The target, D-proline reductase (dithiol) from Cystobacterineae, possibly a single domain of it: MADDAAPKPLELSRYCVPFTPFAGKLEEATLCLVSTAAVRLASDPPFDTGGDTTWRAIPGDAEAKDLRYDDAHYDHACVDADLNCVFPIDRVRELARDGRVGGLTARHFSLGYSQALRELRERTIPALVREIDRERPGAVLLTGG

The starting minibinder: MTPEERREHQELQRRILMLITRELEEEAGFELAEDPEYLEFVREVRERAGADFEIIAYPPARRR

Modelled complex:
């Protein structure tokens, strides 16, 4: 906390997740969004807010107004006003239209809330990554709830 | 939600995001502070939507 004066160039997210350097040009990358914020289409079955090791696929033409979230564990003030706070699909689409990224994949994904880390590591996340592989992305944009 | 509950939730999310990152790539850790294109992109999206996020390069070895 005392080091915040220096982190302006290092303020990547509140989660501080290390990641592989992005070697390509962002304006040429096709982005796949992946969230842990329990995001889904309004028409999809709700996530179990007590724990859910499944994911939902979100079409690349979805708008945030057509999406829902099922969470009881993170602060909802921003997301209640604008789901782009945890799933910035409209904003990335706007950036793609402006030539700032190469585009969006056909599908994007969200996990629900879970504390079942072993099941996530051993089953859920490997399966999710296979679905991400099918999208052929240039980069993955990760958000949390 | 108490501040402790918020910290615990954020740590849980960080662990899950790390599991996803590890599954996508073999190398971990990277400092992006000096990449102005990335910083500009993050700034634009955060200003427009208030979203926190990470961008992970998709490794060529996983493409088909």
């Amino acid at each position: 906390m005392a080091d915040d004066a220096a982190p302006k160039p290092l303020e990547l997210s509140r989660y501080c997740v290390p990641f592989t350097p992005f070697a390509g040009k962002l304006e040429e990358a096709t982005l796949c969004l992946v969230s842990t914020a329990a995001v889904r289409l309004a028409s999809d079955p709700p996530f179990d807010t007590g724990g859910d090791t499944t994911w939902r696929a979100i079409p690349g033409d979805a708008e945030a107004k057509d999406l829902r979230y099922d969470d009881a564990h993170y602060d909802h003030a921003c997301v209640d006003a604008d789901l782009n706070c945890v799933f910035p699909i409209d904003r990335v689409r706007e950036l793609a239209r402006d030539g700032r990224v190469g585009g969006l994949t056909a599908r994007h994904f969200s996990l629900g809330y879970s504390q079942a880390l072993r099941e996530l590591r051993e089953r859920t996340i490997p399966a999710l990554v296979r679905e991400i592989d099918r999208e052929r992305p240039g980069a993955v944009l990760l958000t949390g709830g | 939600m108490t501040p402790e509950e918020r910290r615990e939730h954020q740590e849980l999310q960080r662990r899950i995001l790390m599991l996803i990152t590890r599954e996508l790539e073999e190398e971990a850790g990277f400092e992006l502070a000096e990449d102005p294109e990335y910083l500009e992109f993050v700034r634009e999206v955060r200003e427009r939507a208030g979203a926190d996020f990470e961008i992970i390069a998709y490794p060529p070895a996983r493409r088909r």

The binder's first helix lay along the target's H73, Y113, L117 and I125. Its second helix covered a largely hydrophobic patch around the target's L26, L31 and L95, and its tail ran beside the target's strand at A139 to L142. All structures and binding outcomes here were computed, not measured.

## Mutant 1: I55V

With I55V, association with the target was predicted to be favored over the starting design, making this the current lead. The shorter loop side chain traded the target's L141 for T143, and binder F53 reached the target's V86. The pose shifted, so the gain may reflect better seating of the whole loop.

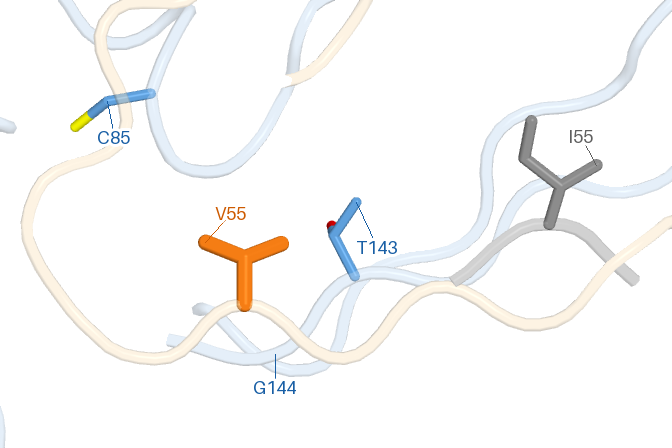
I55V near the target's C85, T143 and G144, with the old side chain gray, the new one orange and target residues blue. Here and below, any dashes link polar atoms that lie close in one sampled model; the discussion ignores those that don't recur across predictions.

## Mutant 2: E37M/A57G/R64E

E37M/A57G/R64E was probably a neutral change in modelled binding. M37 removed a negative charge near the target's E27, G57 only grazed the target's strand, and position 64 stayed free. Relieving that repulsion brought no net gain here, and the lead stood.

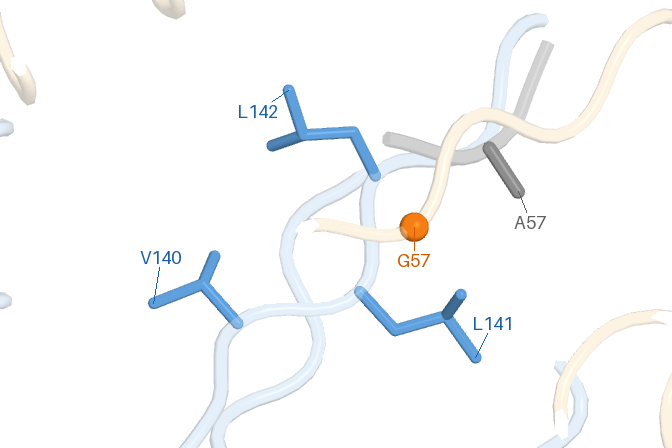
A57G beside the target's V140, L141 and L142.

## Mutant 3: F41A

Once F41A was made, the binder was predicted to bind worse than the current lead. In the second helix, F41 had nestled among the target's L26, L31, L95, R100 and V101. Alanine reached only L26 and the pose moved, suggesting that this pocket needed a substantial hydrophobic side chain.

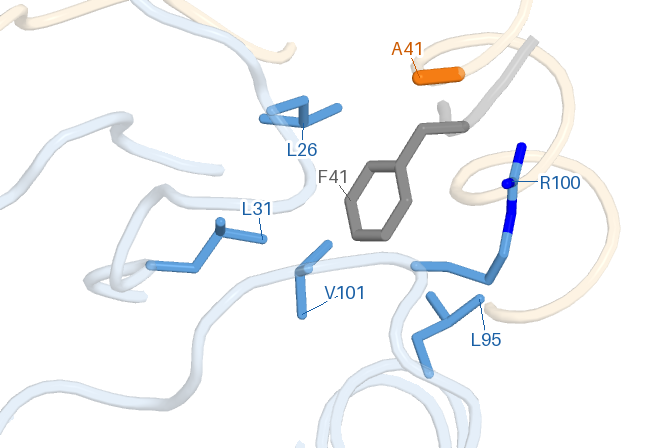
F41A with the target's L26, L31, L95, R100 and V101.

## Mutant 4: V45Y/A49L

Mutant V45Y/A49L showed diminished predicted binding. L49 met the target's R91, while Y45 left the target's P88 and V92 for L31, L95 and V101. Binder F41 lost its hold on that same L31, so the tyrosine may have been competing for its pocket.

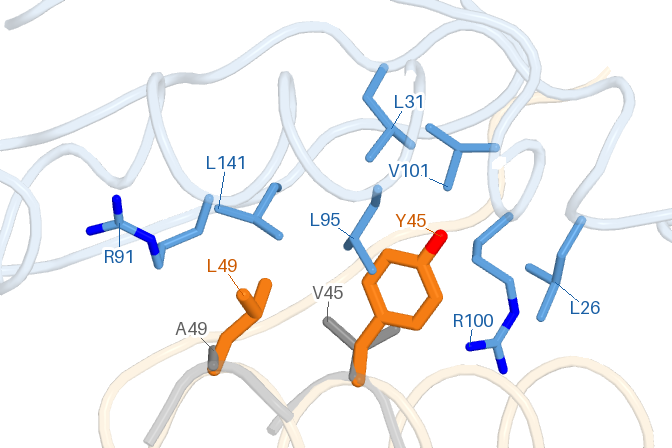
V45Y/A49L near the target's L31, R91, L95 and V101.

## Mutant 5: E26R/Y38L

Next came E26R/Y38L, which left predicted binding about the same. Binder position 26 made no lasting contact with either charge. Leucine at 38 rested against the target's L26 as tyrosine had, so that contact apparently did not require a ring.

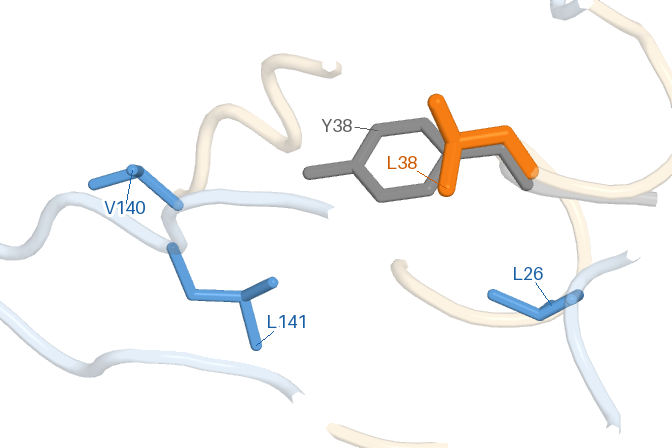
Y38L beside the target's L26, V140 and L141.

## Mutant 6: Q13I

Where Q13I was made, computed affinity was preserved. The first helix gave up a hydrogen bond to the target's T36, which isoleucine only brushed. In the shifted pose, binder H9 bonded to the target's G145 backbone, perhaps compensating.

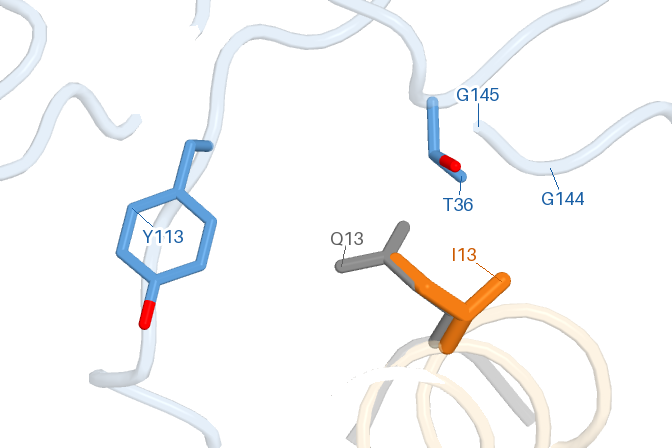
Q13I near the target's T36, G144 and G145.

## Mutant 7: L12E/E23M

For L12E/E23M, modelled association was on par with the current lead. E12 exchanged leucine's packing against the target's Y113 and L117 for a hydrogen bond to Q115. M23 lay against the target's I125, P126 and V129 just as glutamate had, suggesting that this contact did not depend on charge.

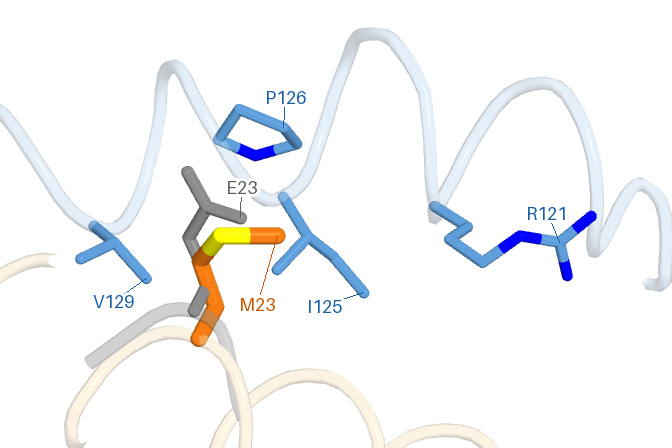
E23M with the target's I125, P126 and V129.

## Mutant 8: H9T/L24Y

H9T/L24Y probably made a worse binder, by prediction. T9 kept the hydrogen bond to the target's H73 backbone but no longer reached Y113. Y24 touched the target's V129 and I132, as leucine had. Lost ring packing at 9 or extra bulk at 24 could have been responsible.

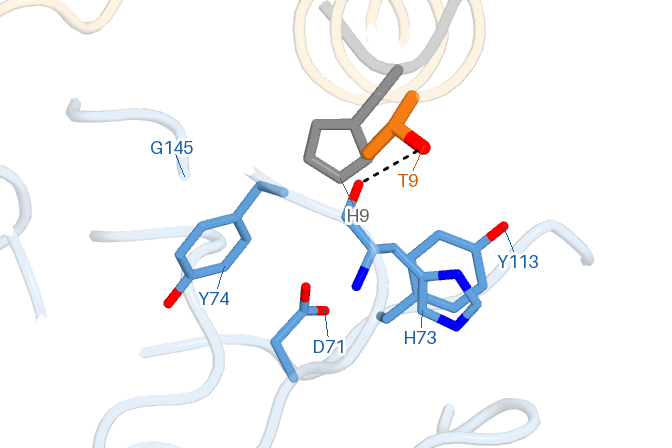
H9T among the target's H73, Y74 and Y113.

## Mutant 9: L12N/E23Q/F41E

With L12N/E23Q/F41E, the binder was expected to bind worse. N12 lost the target's Y113 and L117 but bonded to the S114 backbone, and Q23 kept its neighbors. E41 withdrew from the pocket to the target's K25 and L26. Since similar changes at 12 and 23 had been tolerated, a charge unsuited to the oily pocket was the likeliest cause.

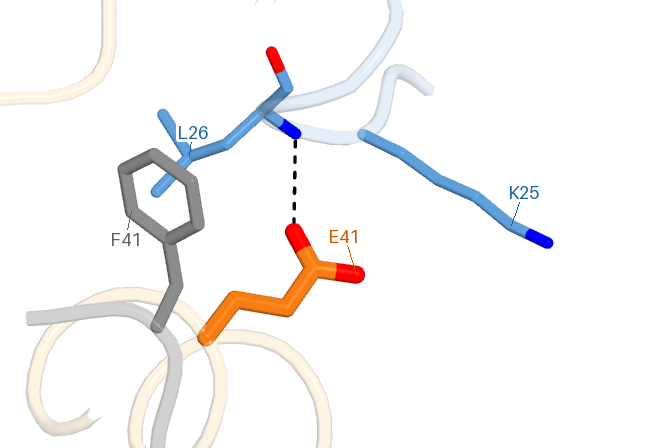
F41E beside the target's K25 and L26.

## Mutant 10: I16V/L17I/F41E

Mutant I16V/L17I/F41E had reduced computed binding. V16 lost the target's L117, and I17 moved from the target's T36 and T143 to L142. E41 again abandoned most of the pocket, while binder E44 and V45 lost packing, so any cost of the first two mutations could not be separated out.

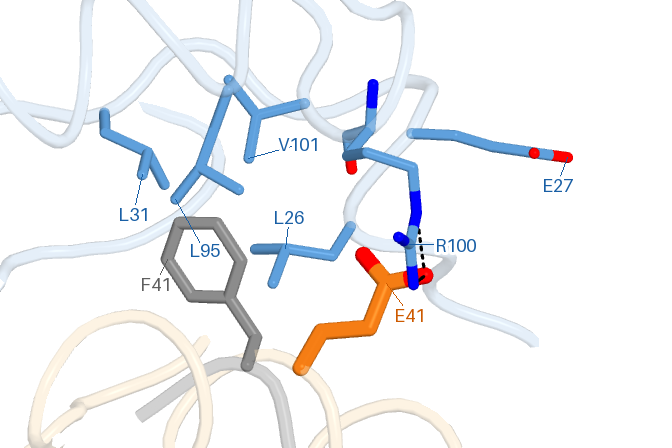
F41E with the target's L26, L31, L95 and V101.

## Mutant 11: E34D

Consider E34D, which hurt predicted binding. This loop glutamate had only skimmed the target's F19, and the shorter aspartate held no contact. The pose shifted, but the contacts did not explain the loss.

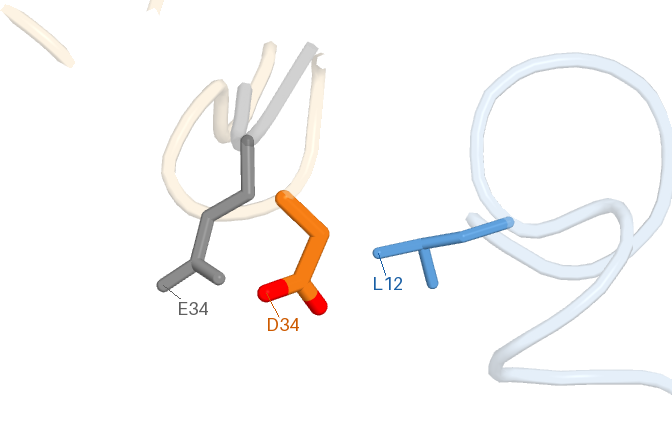
E34D with the target's L12.

## Mutant 12: E40Y/F41L/V42L

Where E40Y/F41L/V42L was introduced, predicted affinity held steady. Y40 stayed off the target, and L42, like valine, hardly reached the target's L141. L41 retained only the target's L26 and V101, yet seemed greasy and large enough to stand in for phenylalanine. The lead still carried I55V alone.

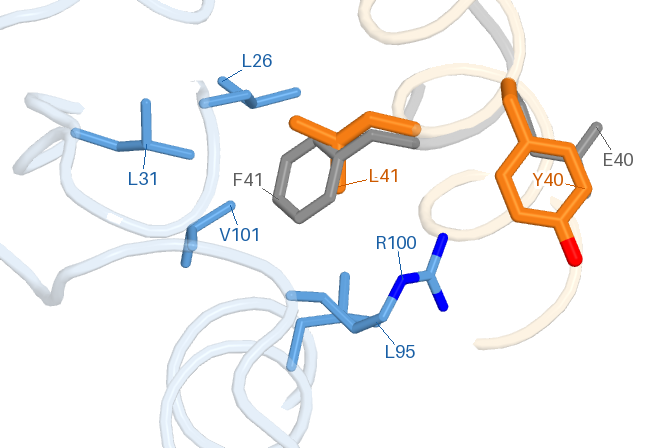
F41L and E40Y near the target's L26, L95 and V101.

## Mutant 13: V45A

For V45A, computed association was disfavored relative to the current lead. Valine had packed against the target's P88 and V92, whereas alanine merely grazed L95. The pose moved and binder R48 lost its salt bridge to the target's E94, so valine probably helped seat the second helix.

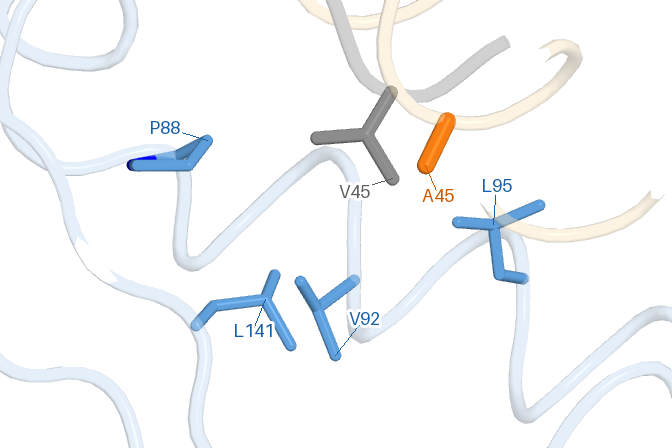
V45A with the target's P88, V92 and L95.

## Mutant 14: I16W/R22M

I16W/R22M was modelled as a probably worse binder. Position 22 stayed clear of the target. W16 left the target's L117 and L120 for T36, Y113 and S114, and binder L12 and L17 each lost a contact. The large ring may have displaced the first helix, despite a new hydrogen bond to the target's S114 backbone.

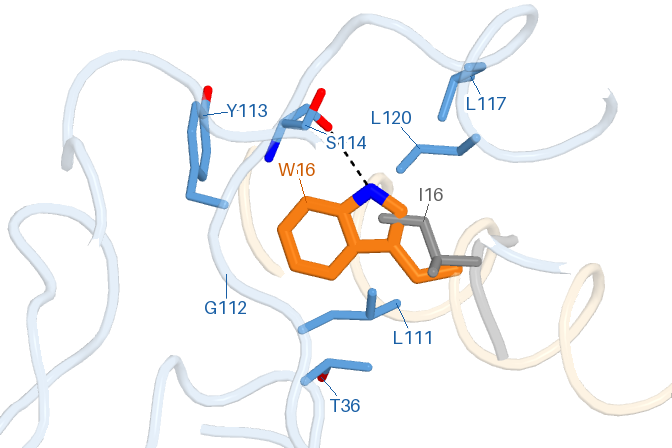
I16W among the target's T36, Y113, S114, L117 and L120.

## Mutant 15: E34T/A49G/F53Q

Given E34T/A49G/F53Q, the binder was predicted to bind about equally well. T34 and G49 touched the target only lightly. Q53 replaced packing on the target's C85 and V86 with a hydrogen bond to the G145 backbone, suggesting that this loop could do without its aromatic ring.

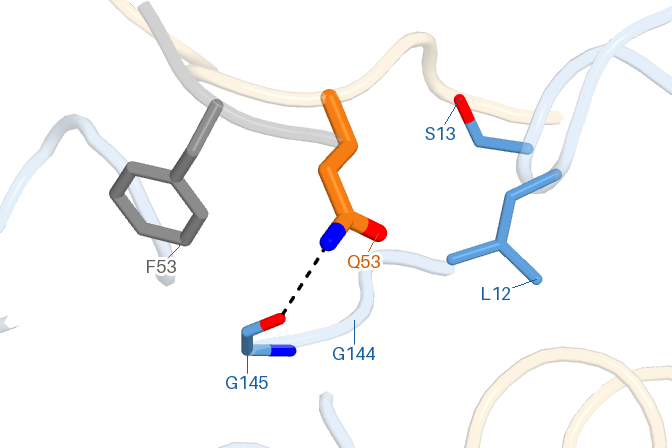
F53Q near the target's G144 and G145.

## Mutant 16: A57I/P60A

Mutant A57I/P60A showed enhanced predicted binding and became the current lead. In the binder's tail strand, I57 packed against the target's A139 and L141, where alanine had made only glancing contact. A60 gave up proline's packing on the target's A139 and V140 but formed a backbone hydrogen bond with G138. Proline lacks an amide hydrogen, so removing it may have eased strand pairing, though neither mutation was tested alone.

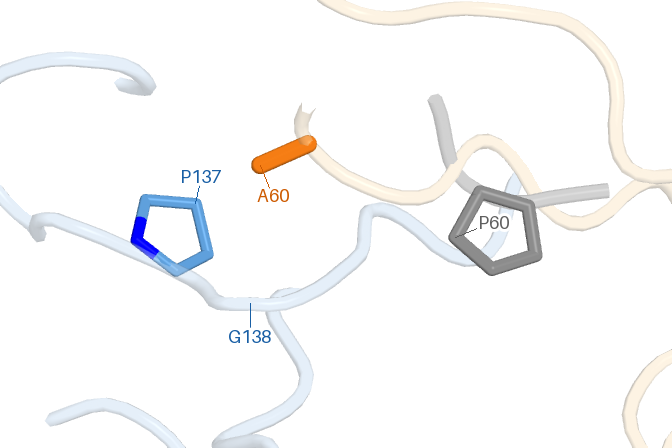
P60A beside the target's P137 and G138.

## Mutant 17: Y38F/F53D/A60L

Take Y38F/F53D/A60L, which helped predicted binding and became the current lead. F38 lost tyrosine's hydrogen bond to the target's G24 backbone but added A139 and L141 to its L26 contact. D53 let go of the target. L60 shifted its backbone pairing from the target's G138 to V140 and packed on L142, as binder L17 and I20 now did too. Fuller hydrophobic cover of the target's strand plausibly explained the gain, which belonged to the three mutations together.

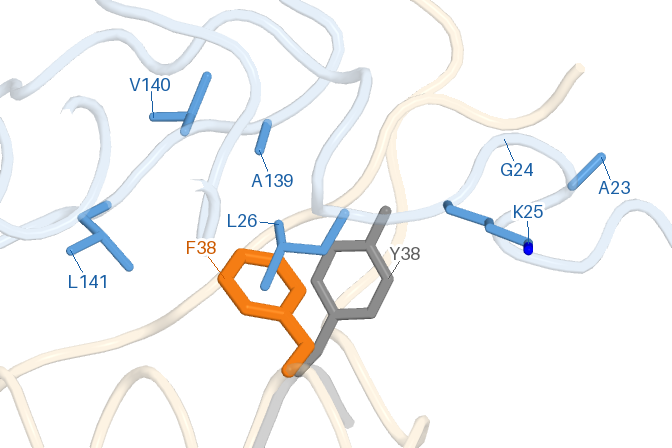
Y38F with the target's G24, L26, A139 and L141.

## Mutant 18: F41W/A49H/A51I

Where F41W/A49H/A51I was made, modelled affinity slipped. H49 added hydrogen bonds to the target's D82 and R91, and I51 stayed on the target's C85. W41 swung toward the target's R91 and L141, losing L26, L31, R100 and V101, while binder E44, V45 and R48 lost packing. Tryptophan may have been too large for the pocket, though it was not tested alone.

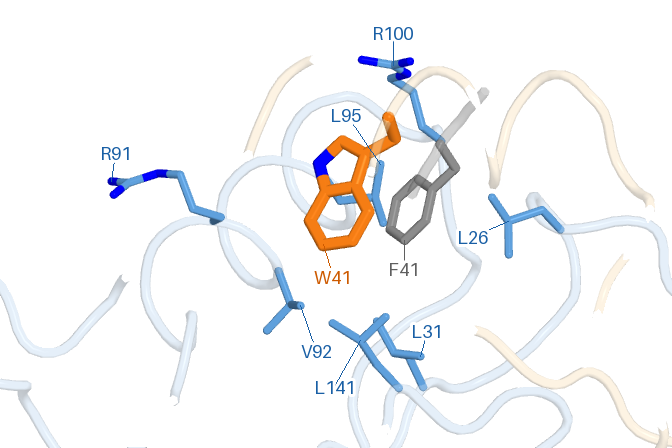
F41W among the target's L26, L31, R91, L95 and L141.

## What the target wants

The best design was mutant 17, carrying Y38F/F53D/I55V/A57I/P60L relative to the start. It was predicted to bind far better than the starting design, with a confidently modelled interface.

Its sequence: MTPEERREHQELQRRILMLITRELEEEAGFELAEDPEFLEFVREVRERAGADDEVIIYPLARRR

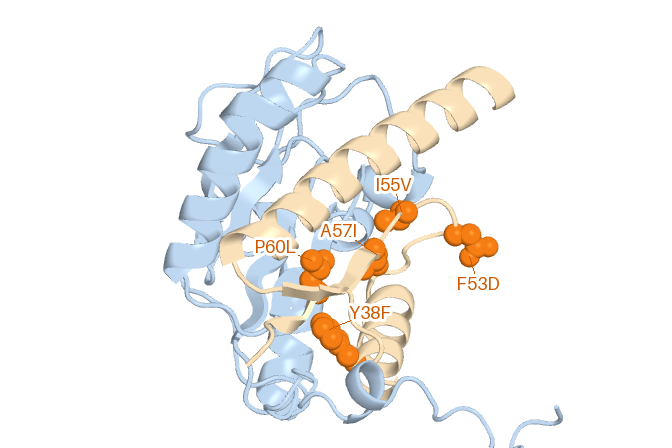
The final complex, with the target pale blue, the binder pale orange and side chains that differ from the start as orange spheres.

In the second helix, the predictions favored phenylalanine, or possibly leucine, at binder position 41, in the pocket around the target's L26, L31, L95 and V101. They favored valine at 45 against the target's P88. Nearby, binder E44 and R48 formed salt bridges with the target's R100, E94 and D98. In the first helix, the best design retained H9 against the target's H73, Y74 and Y113, and I16 against its L117 and L120.

The predicted gains came with valine at binder position 55, phenylalanine at 38, and isoleucine and leucine at 57 and 60. In the final model, the tail paired backbone to backbone with the target from G138 to G144, with hydrophobic side chains covering that strand. Binder positions 12, 13, 23 and 53 tolerated changes of polarity.

The predictions argued against alanine at 41 or 45 and aspartate at 34. With less certainty, since these changes came in combinations, they also disfavored glutamate at 41, large rings at 16 or 45, tryptophan at 41, and proline at 60 in the pairing strand.